A proline on a loop at the edge of a β-sheet was the landmark of this site on bacterial single-stranded DNA-binding protein. Beside it, the strands displayed hydrophobic side chains flanked by glutamates and arginines. The starting design was an 88-residue helical minibinder. Every structure and binding outcome described here was predicted by computation rather than measured.

Target: MSSLNKAQVIGRLGKDPELNKTDSGSSVVNFSVATAERYRTEEGKKGEVTDWHQIKVWGGLAENCNQYLSKGSLVYVEGKMKTNKWEDDKGTTRYSTHVKAETVEFLSPKETAATEQE

Starting binder: DYYYYYFFNVGLRIARYLARQEGVDPDDEEVRRELRRRARRFARRMARLFREAAAEGEETEEMTYEAIQIAREAIREFTEYIRRARAQ

In silico complex, binder last:
Amino acid sequence: MSSLNKAQVIGRLGKDPELNKTDSGSSVVNFSVATAERYRTEEGKKGEVTDWHQIKVWGGLAENCNQYLSKGSLVYVEGKMKTNKWEDDKGTTRYSTHVKAETVEFLSPKETAATEQE
Amino acid sequence: DYYYYYFFNVGLRIARYLARQEGVDPDDEEVRRELRRRARRFARRMARLFREAAAEGEETEEMTYEAIQIAREAIREFTEYIRRARAQ
């Protein structure tokens, strides 16, 4: 009857957020979040696999993300998976998946907040 | 102190968000009390970790791992309580 679409990601930003405005004046920000999984080979050697998750944030939350997040910030993100589909000029179907964030919480207190006194 | 209150508010916002996703009223008196109790535990653990990192002036992969584990455990604790509250 109904469906479930939920994504939870905790990790660090790979670069500073990019804030944009739509023609209607709505704010949108995009950033990527890295998650890492550590493992060992049968020989005992250590390895790590990193996945990058594309996050899109709208509105006032986007403005907050742009103001307070930077490369390396640790965040909690929850939202819905969204996939864009289009055909390129060769007729090949293309896909792009991101998390449309419903909440973003900043797990790295910013340096300026620590010095500004609350 | 600063880190404690910072993470208490972060934890509480996460807990309240999760409650709403499950249809549990985060402003119900008992629910509010139980979510705040768990947010305080989250805040204490994160504040300790980040005070130590701030004193050293650096962040390590091990500190990141610990922060993520603390957050994962807090989310589990919030979720377990919320689902019990929903079942009532």
């Amino acid at each position: 009857m109904s469906s479930l679409n939920k994504a939870q990601v905790i990790g660090r930003l790979g670069k500073d957020p990019e804030l944009n405005k739509t023609d209607s004046g709505s704010s949108v920000v995009n950033f990527s979040v890295a998650t890492a999984e550590r493992y060992r080979t049968e020989e005992g050697k250590k390895g790590e696999v990193t996945d990058w998750h594309q996050i899109k944030v709208w509105g006032g939350l986007a403005e907050n993300c742009n103001q307070y997040l930077s490369k390396g910030s640790l965040v909690y993100v929850e939202g819905k998976m969204k996939t864009n589909k289009w055909e390129d000029d060769k007729g090949t179907t293309r896909y792009s998946t991101h998390v449309k964030a419903e909440t973003v919480e900043f797990l790295s207190p910013k340096e300026t907040a620590a010095t500004e006194q609350e | 102190d600063y880190y404690y209150y910072y993470f208490f508010n972060v934890g509480l916002r996460i807990a309240r968000y999760l409650a709403r996703q499950e249809g549990v009223d985060p402003d119900d008196e008992e629910v509010r009390r139980e979510l705040r109790r768990r947010a305080r535990r989250f805040a204490r653990r994160m504040a300790r970790l980040f005070r130590e990192a701030a004193a050293e002036g650096e962040e390590t992969e091990e500190m990141t791992y610990e922060a993520i584990q603390i957050a994962r455990e807090a989310i589990r604790e919030f979720t377990e309580y919320i689902r019990r509250a929903r079942a009532q």

Each variant was compared with the baseline, the best design up to that point. All swaps were in the binder.

## Variant 1: Y6E, R13A, R72K

Binder Tyr6 lay against target Phe106 and Pro109, hydrogen-bonding to the Phe106 backbone. Arg13 formed a salt bridge with target Glu105, and Arg72 grazed target Ile10. The variant was predicted to bind far more weakly. It could not be placed reliably, perhaps because an aromatic contact and a charge pair had vanished together.

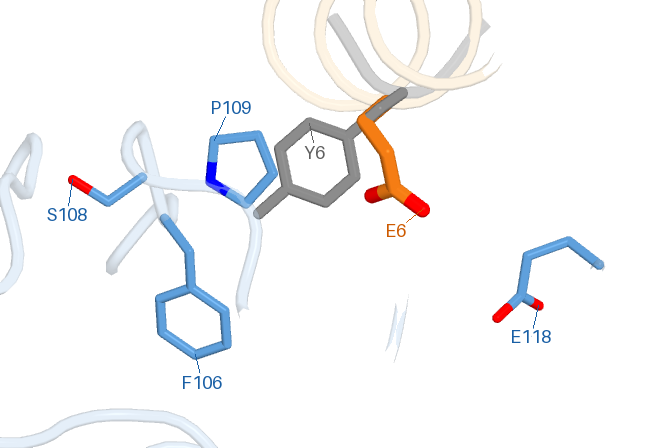
Y6E is overlaid on the baseline pose, with the old side chain gray, the new one orange, and target Phe106, Ser108 and Pro109 blue. Here and below, any dashes link polar atoms that lie close in one sampled model; the text follows the consensus of the predictions, so the two can differ.

## Variant 2: V10D, F50Y

Binder Val10 skimmed target Glu105, Phe106 and Leu107, while Phe50 rested on target Pro109. A large predicted loss followed. Tyr50 kept the proline contact, but Asp10 sat near target Glu105, making repulsion between carboxylates a plausible cause.

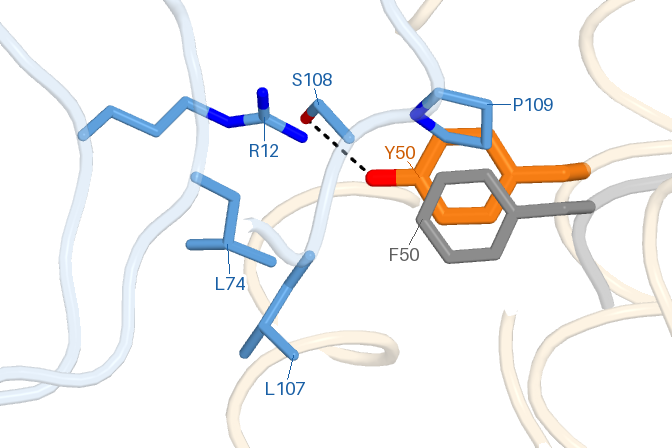
F50Y is shown with target Leu74, Leu107, Ser108 and Pro109.

## Variant 3: R13Q, I68L, A71G

Binder Arg13 paired with target Glu105, Ile68 covered target Ile10 and Leu74, and Ala71 brushed target Ile10 and Leu107. The swaps were predicted to be very harmful. No dependable pose emerged. Losing the charge, reshaping a hydrophobic contact and loosening the helix with glycine could each have contributed.

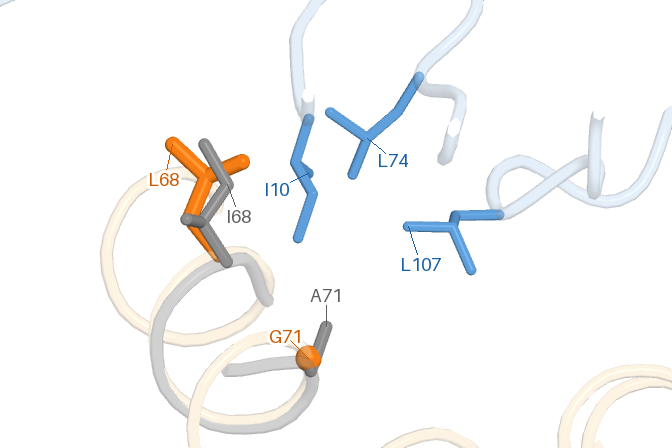
I68L and A71G are overlaid on the baseline pose beside target Ile10, Leu74 and Leu107.

## Variant 4: F50V, Y65S

Binder Phe50 met target Pro109, and Tyr65 just reached target Arg38. This pair brought a predicted loss. Neither smaller replacement held a steady contact, and binder Tyr2 also left the proline. Valine was probably too short to reach the loop.

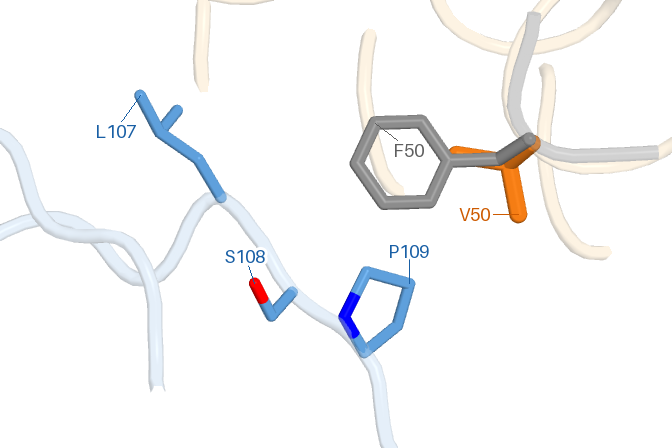
F50V is shown with target Leu107, Ser108 and Pro109.

## Variant 5: T64E, I75V

Binder Thr64 hydrogen-bonded to target Arg12, and Ile75 leaned on target Tyr76. The swaps were predicted to be harmless, though no improvement, and were not kept. Val75 still reached the tyrosine. Glu64 formed a salt bridge with target Arg12 while binder Glu59 lost its own, suggesting an even trade.

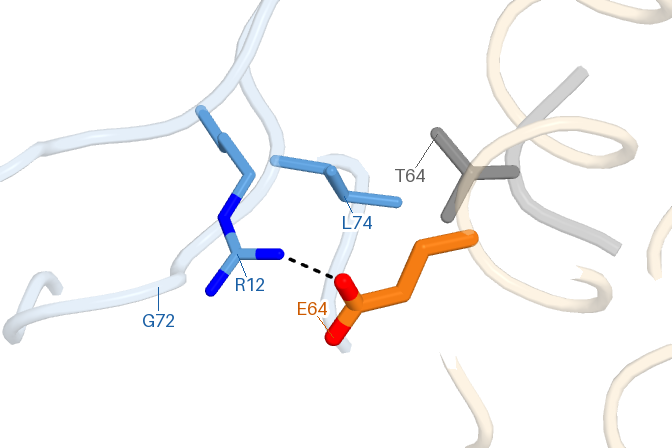
T64E is shown with target Arg12, Gly72 and Leu74.

## Variant 6: Y6F, R13E

Binder Tyr6 hydrogen-bonded to the backbone of target Phe106, and Arg13 countered the charge of target Glu105. By the score, the variant was inferior. Phe6 lay along target Leu107, Ser108 and Pro109 without the hydrogen bond, and Glu13 faced a like charge. Either change might explain the result.

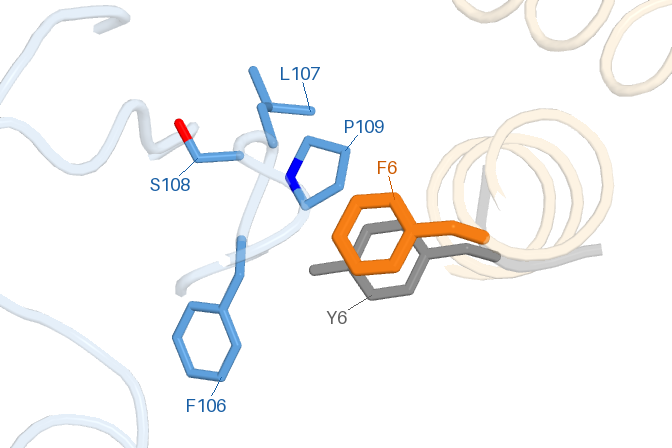
Y6F is shown along target residues Phe106 to Pro109.

## Variant 7: Y2F, F50R, Y65R

Binder Tyr2 and Phe50 shared target Pro109, while Tyr65 grazed target Arg38. The combination was predicted to bind more weakly. Phe2 shifted to target Ala114, and Arg50 hydrogen-bonded to the backbone of target Leu107. Arg50 and Arg65 approached target Arg12 and Arg38, respectively, so repulsion may have compounded the lost proline contacts.

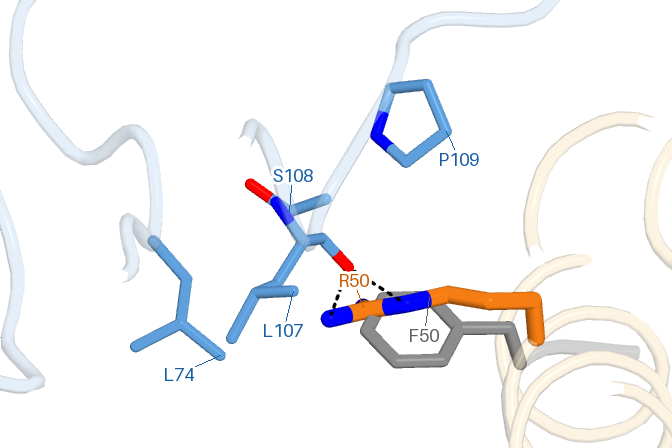
F50R is shown with target Leu74, Leu107, Ser108 and Pro109.

## Variant 8: R13T, F50Y, R72I

Binder Arg13 bridged to target Glu105, Phe50 touched target Pro109, and Arg72 skimmed target Ile10. The result was a predicted loss. Tyr50 added a hydrogen bond to the backbone of target Leu107, and Ile72 stayed marginal. Thr13 still touched the glutamate, but the missing salt bridge may have outweighed the new bonding.

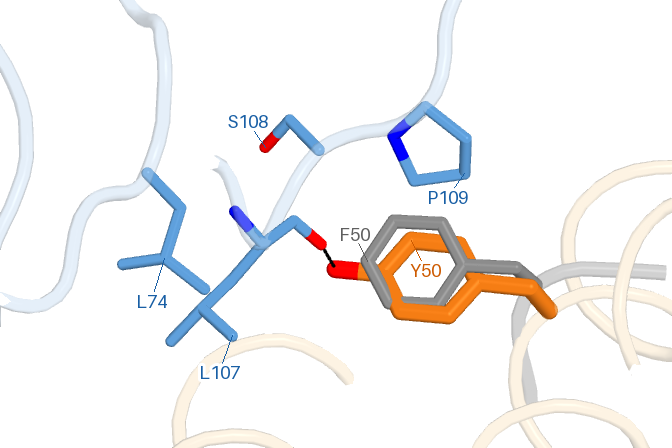
F50Y appears beside target Leu74, Leu107, Ser108 and Pro109.

## Variant 9: Y6I, L18H, Q21N

Binder Tyr6 engaged target Phe106 and Pro109, whereas Leu18 and Gln21 made only glancing contacts around target Glu78. This variant was far inferior by the score. Its placement was uncertain, so contacts offered no explanation, although isoleucine lacked both the ring and the hydroxyl of tyrosine.

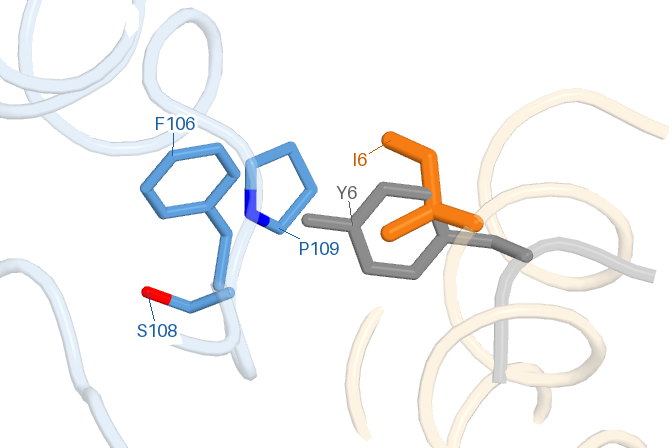
Y6I is shown with target Phe106, Ser108 and Pro109.

## Variant 10: Y6F, Y17F, E62Q

Binder Tyr6 and Tyr17 hydrogen-bonded to target Phe106 and Glu102, respectively, and Glu62 paired with target Arg38. Together the swaps were predicted to be harmful. Both rings stayed in contact, but the hydrogen bonds and salt bridge disappeared, suggesting that shape alone could not replace polar interactions.

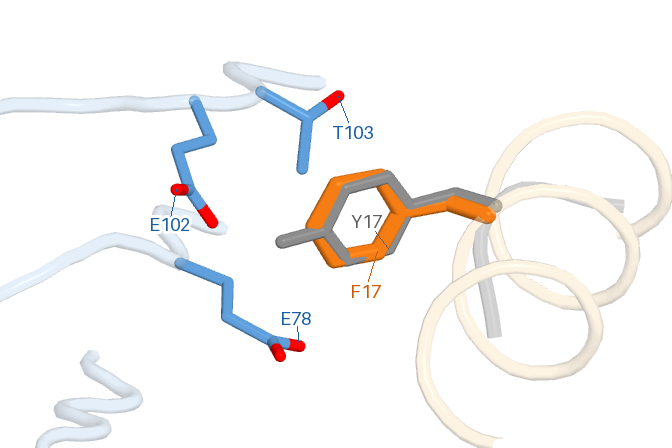
Y17F is shown with target Glu78, Glu102 and Thr103.

## Variant 11: Y17I, Q21D, F50L

Binder Tyr17 spanned target Glu78, Glu102 and Thr103, Gln21 brushed both glutamates, and Phe50 met target Pro109. The predicted loss was large. Ile17 reached only the threonine, and Leu50 made no lasting contact. Asp21 paired with target Lys6 but neared target Glu78. Lost aromatic surface and added repulsion were both plausible causes.

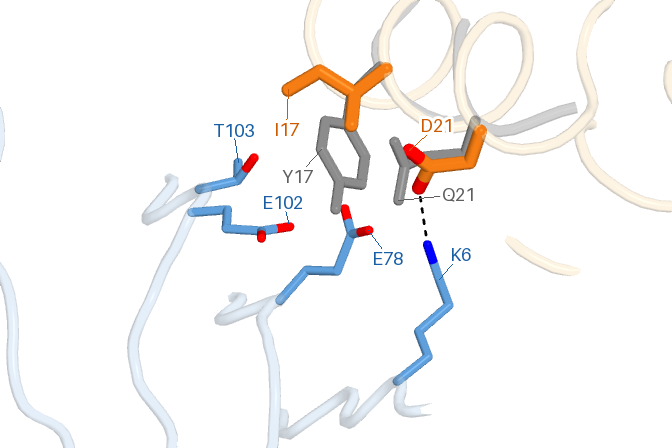
Y17I and Q21D are shown with target Lys6, Glu78, Glu102 and Thr103.

## Variant 12: Y6V, I14W, E61M

Binder Tyr6 held target Phe106 and Pro109, Ile14 nestled against target Tyr76 and Glu105, and Glu61 lay near target Glu48. The variant was predicted to bind much more weakly. No reliable pose was found. Losing the tyrosine or crowding position 14 may have overwhelmed any relief from glutamate repulsion.

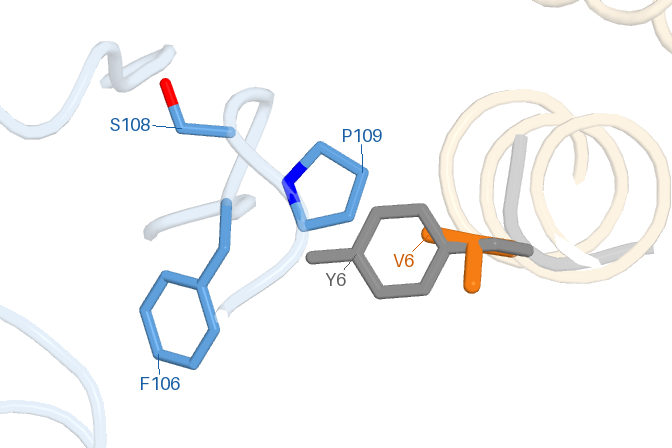
Y6V is overlaid on the baseline pose beside target Phe106, Ser108 and Pro109.

## Variant 13: Y2V, V10M, R72W

Binder Tyr2 rested on target Pro109, Val10 skimmed target Glu105 through Leu107, and Arg72 grazed target Ile10. A large predicted loss resulted. Met10 pressed more fully on its neighbors, and Trp72 covered target Gln8, Ile10 and Tyr76. However, Val2 lost contact and binder Arg13 no longer packed against Glu105, so the added bulk may have disturbed the fit.

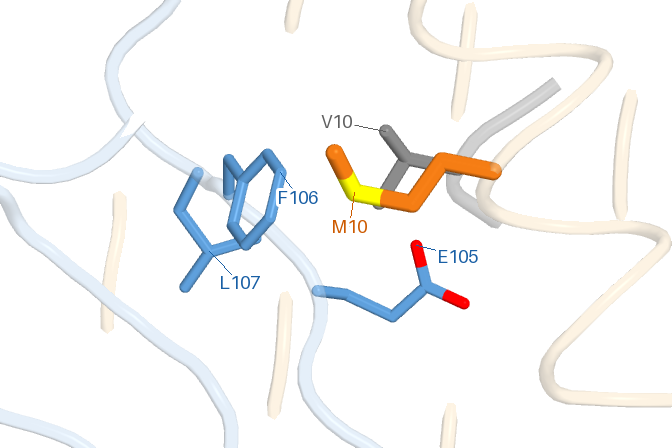
V10M is shown with target Glu105, Phe106 and Leu107.

## Variant 14: Q21T, M46L, A71G

Binder Gln21 lightly touched target Glu78 and Glu102, Met46 target Leu107, and Ala71 target Ile10 and Leu107. These swaps were predicted to be very harmful. Thr21 and Gly71 made faint contacts and Leu46 no steady one, changes too small to explain the outcome.

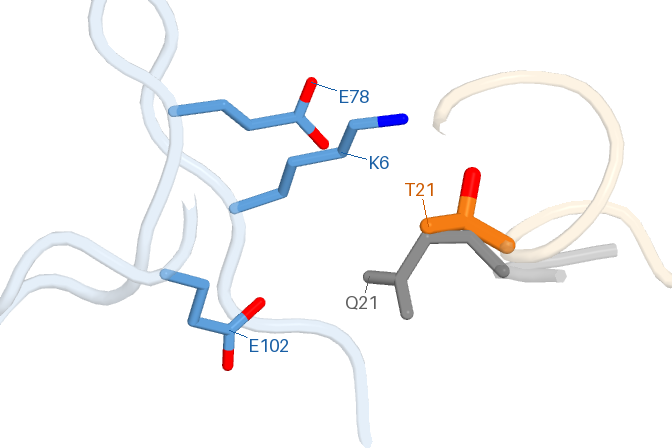
Q21T is shown with target Lys6, Glu78 and Glu102.

## Variant 15: Q21K, F50W, Y65R

Binder Gln21 brushed target Glu78 and Glu102, Phe50 met target Pro109, and Tyr65 grazed target Arg38. This variant was predicted to bind more tightly and became the baseline.

Lys21 formed a salt bridge with target Glu102, despite nearby target Lys80. Trp50 covered target Ser108 and Pro109, while binder Tyr2 left the proline. Arg65 lay against target Arg38 despite their like charges. The broader ring and new charge pair probably helped, but no swap was tested alone.

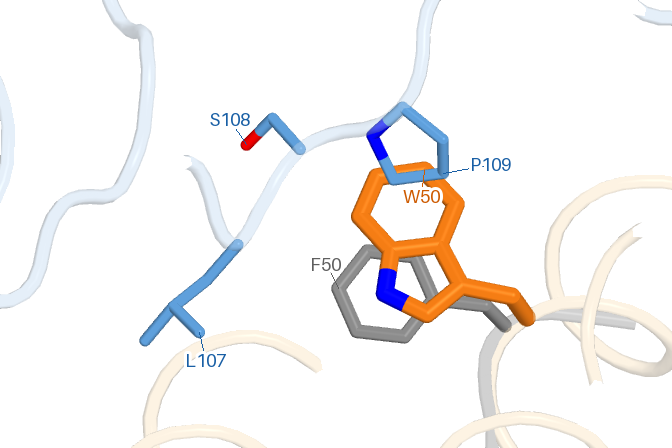
F50W is shown with target Leu107, Ser108 and Pro109.

## Variant 16: Y5R, F7S

In the new baseline, binder Tyr5 had no lasting target contact, and Phe7 lay against target Leu107 and Pro109. The pair gave a predicted gain and was kept. Neither new residue steadily touched the target. However, binder Tyr6 gained packing and a backbone hydrogen bond with target Ser108, and Val10 settled on target Leu107. Removing a bulky ring may have let its neighbors fit better, though Arg5 could also have contributed.

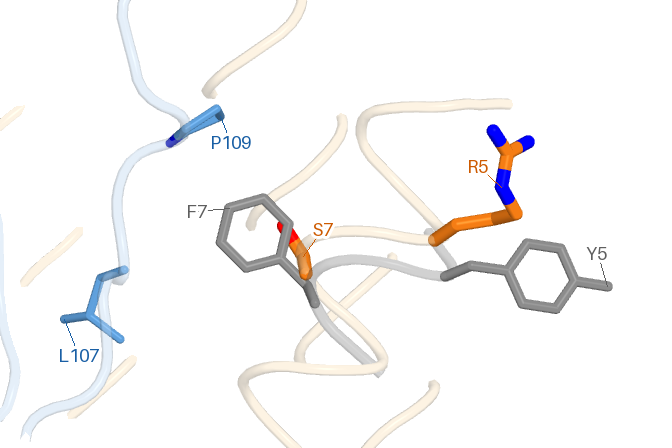
F7S and Y5R are shown with target Leu107 and Pro109.

## What the target favored

Variant 16 was the best overall, carrying Y5R, F7S, Q21K, F50W and Y65R. It was predicted to bind more tightly than the start, with a confidently modelled interface.

Final binder: DYYYRYSFNVGLRIARYLARKEGVDPDDEEVRRELRRRARRFARRMARLWREAAAEGEETEEMTREAIQIAREAIREFTEYIRRARAQ

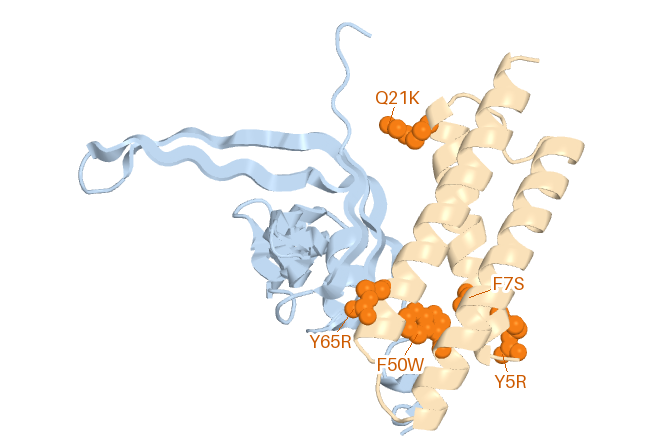
The final complex is shown with the target pale blue, the binder pale orange and the changed side chains as orange spheres.

The predictions favored aromatic residues that could both cover the target's Pro109 loop and hydrogen-bond to its backbone: tyrosine at binder position 6 and tryptophan at 50. Facing the acidic patch of target Glu78, Glu102 and Glu105, they favored binder Arg13, Tyr17 and Lys21. Hydrophobic binder Ile14, Ile68 and Ile75 covered the patch formed by target Ile10, Leu74 and Tyr76, while Glu59 and Thr64 gave target Arg12 polar partners. Glutamate at 64 and valine at 75 were tolerated together, and position 7 needed no ring.

Because the swaps came in groups, the warnings remained inferences. The predictions disfavored variants that replaced binder Tyr6, Arg13 or Tyr17, put acids at 10, 13 or 21, removed the ring at 50, added bulk at 10 or 14, or placed glycine at 71.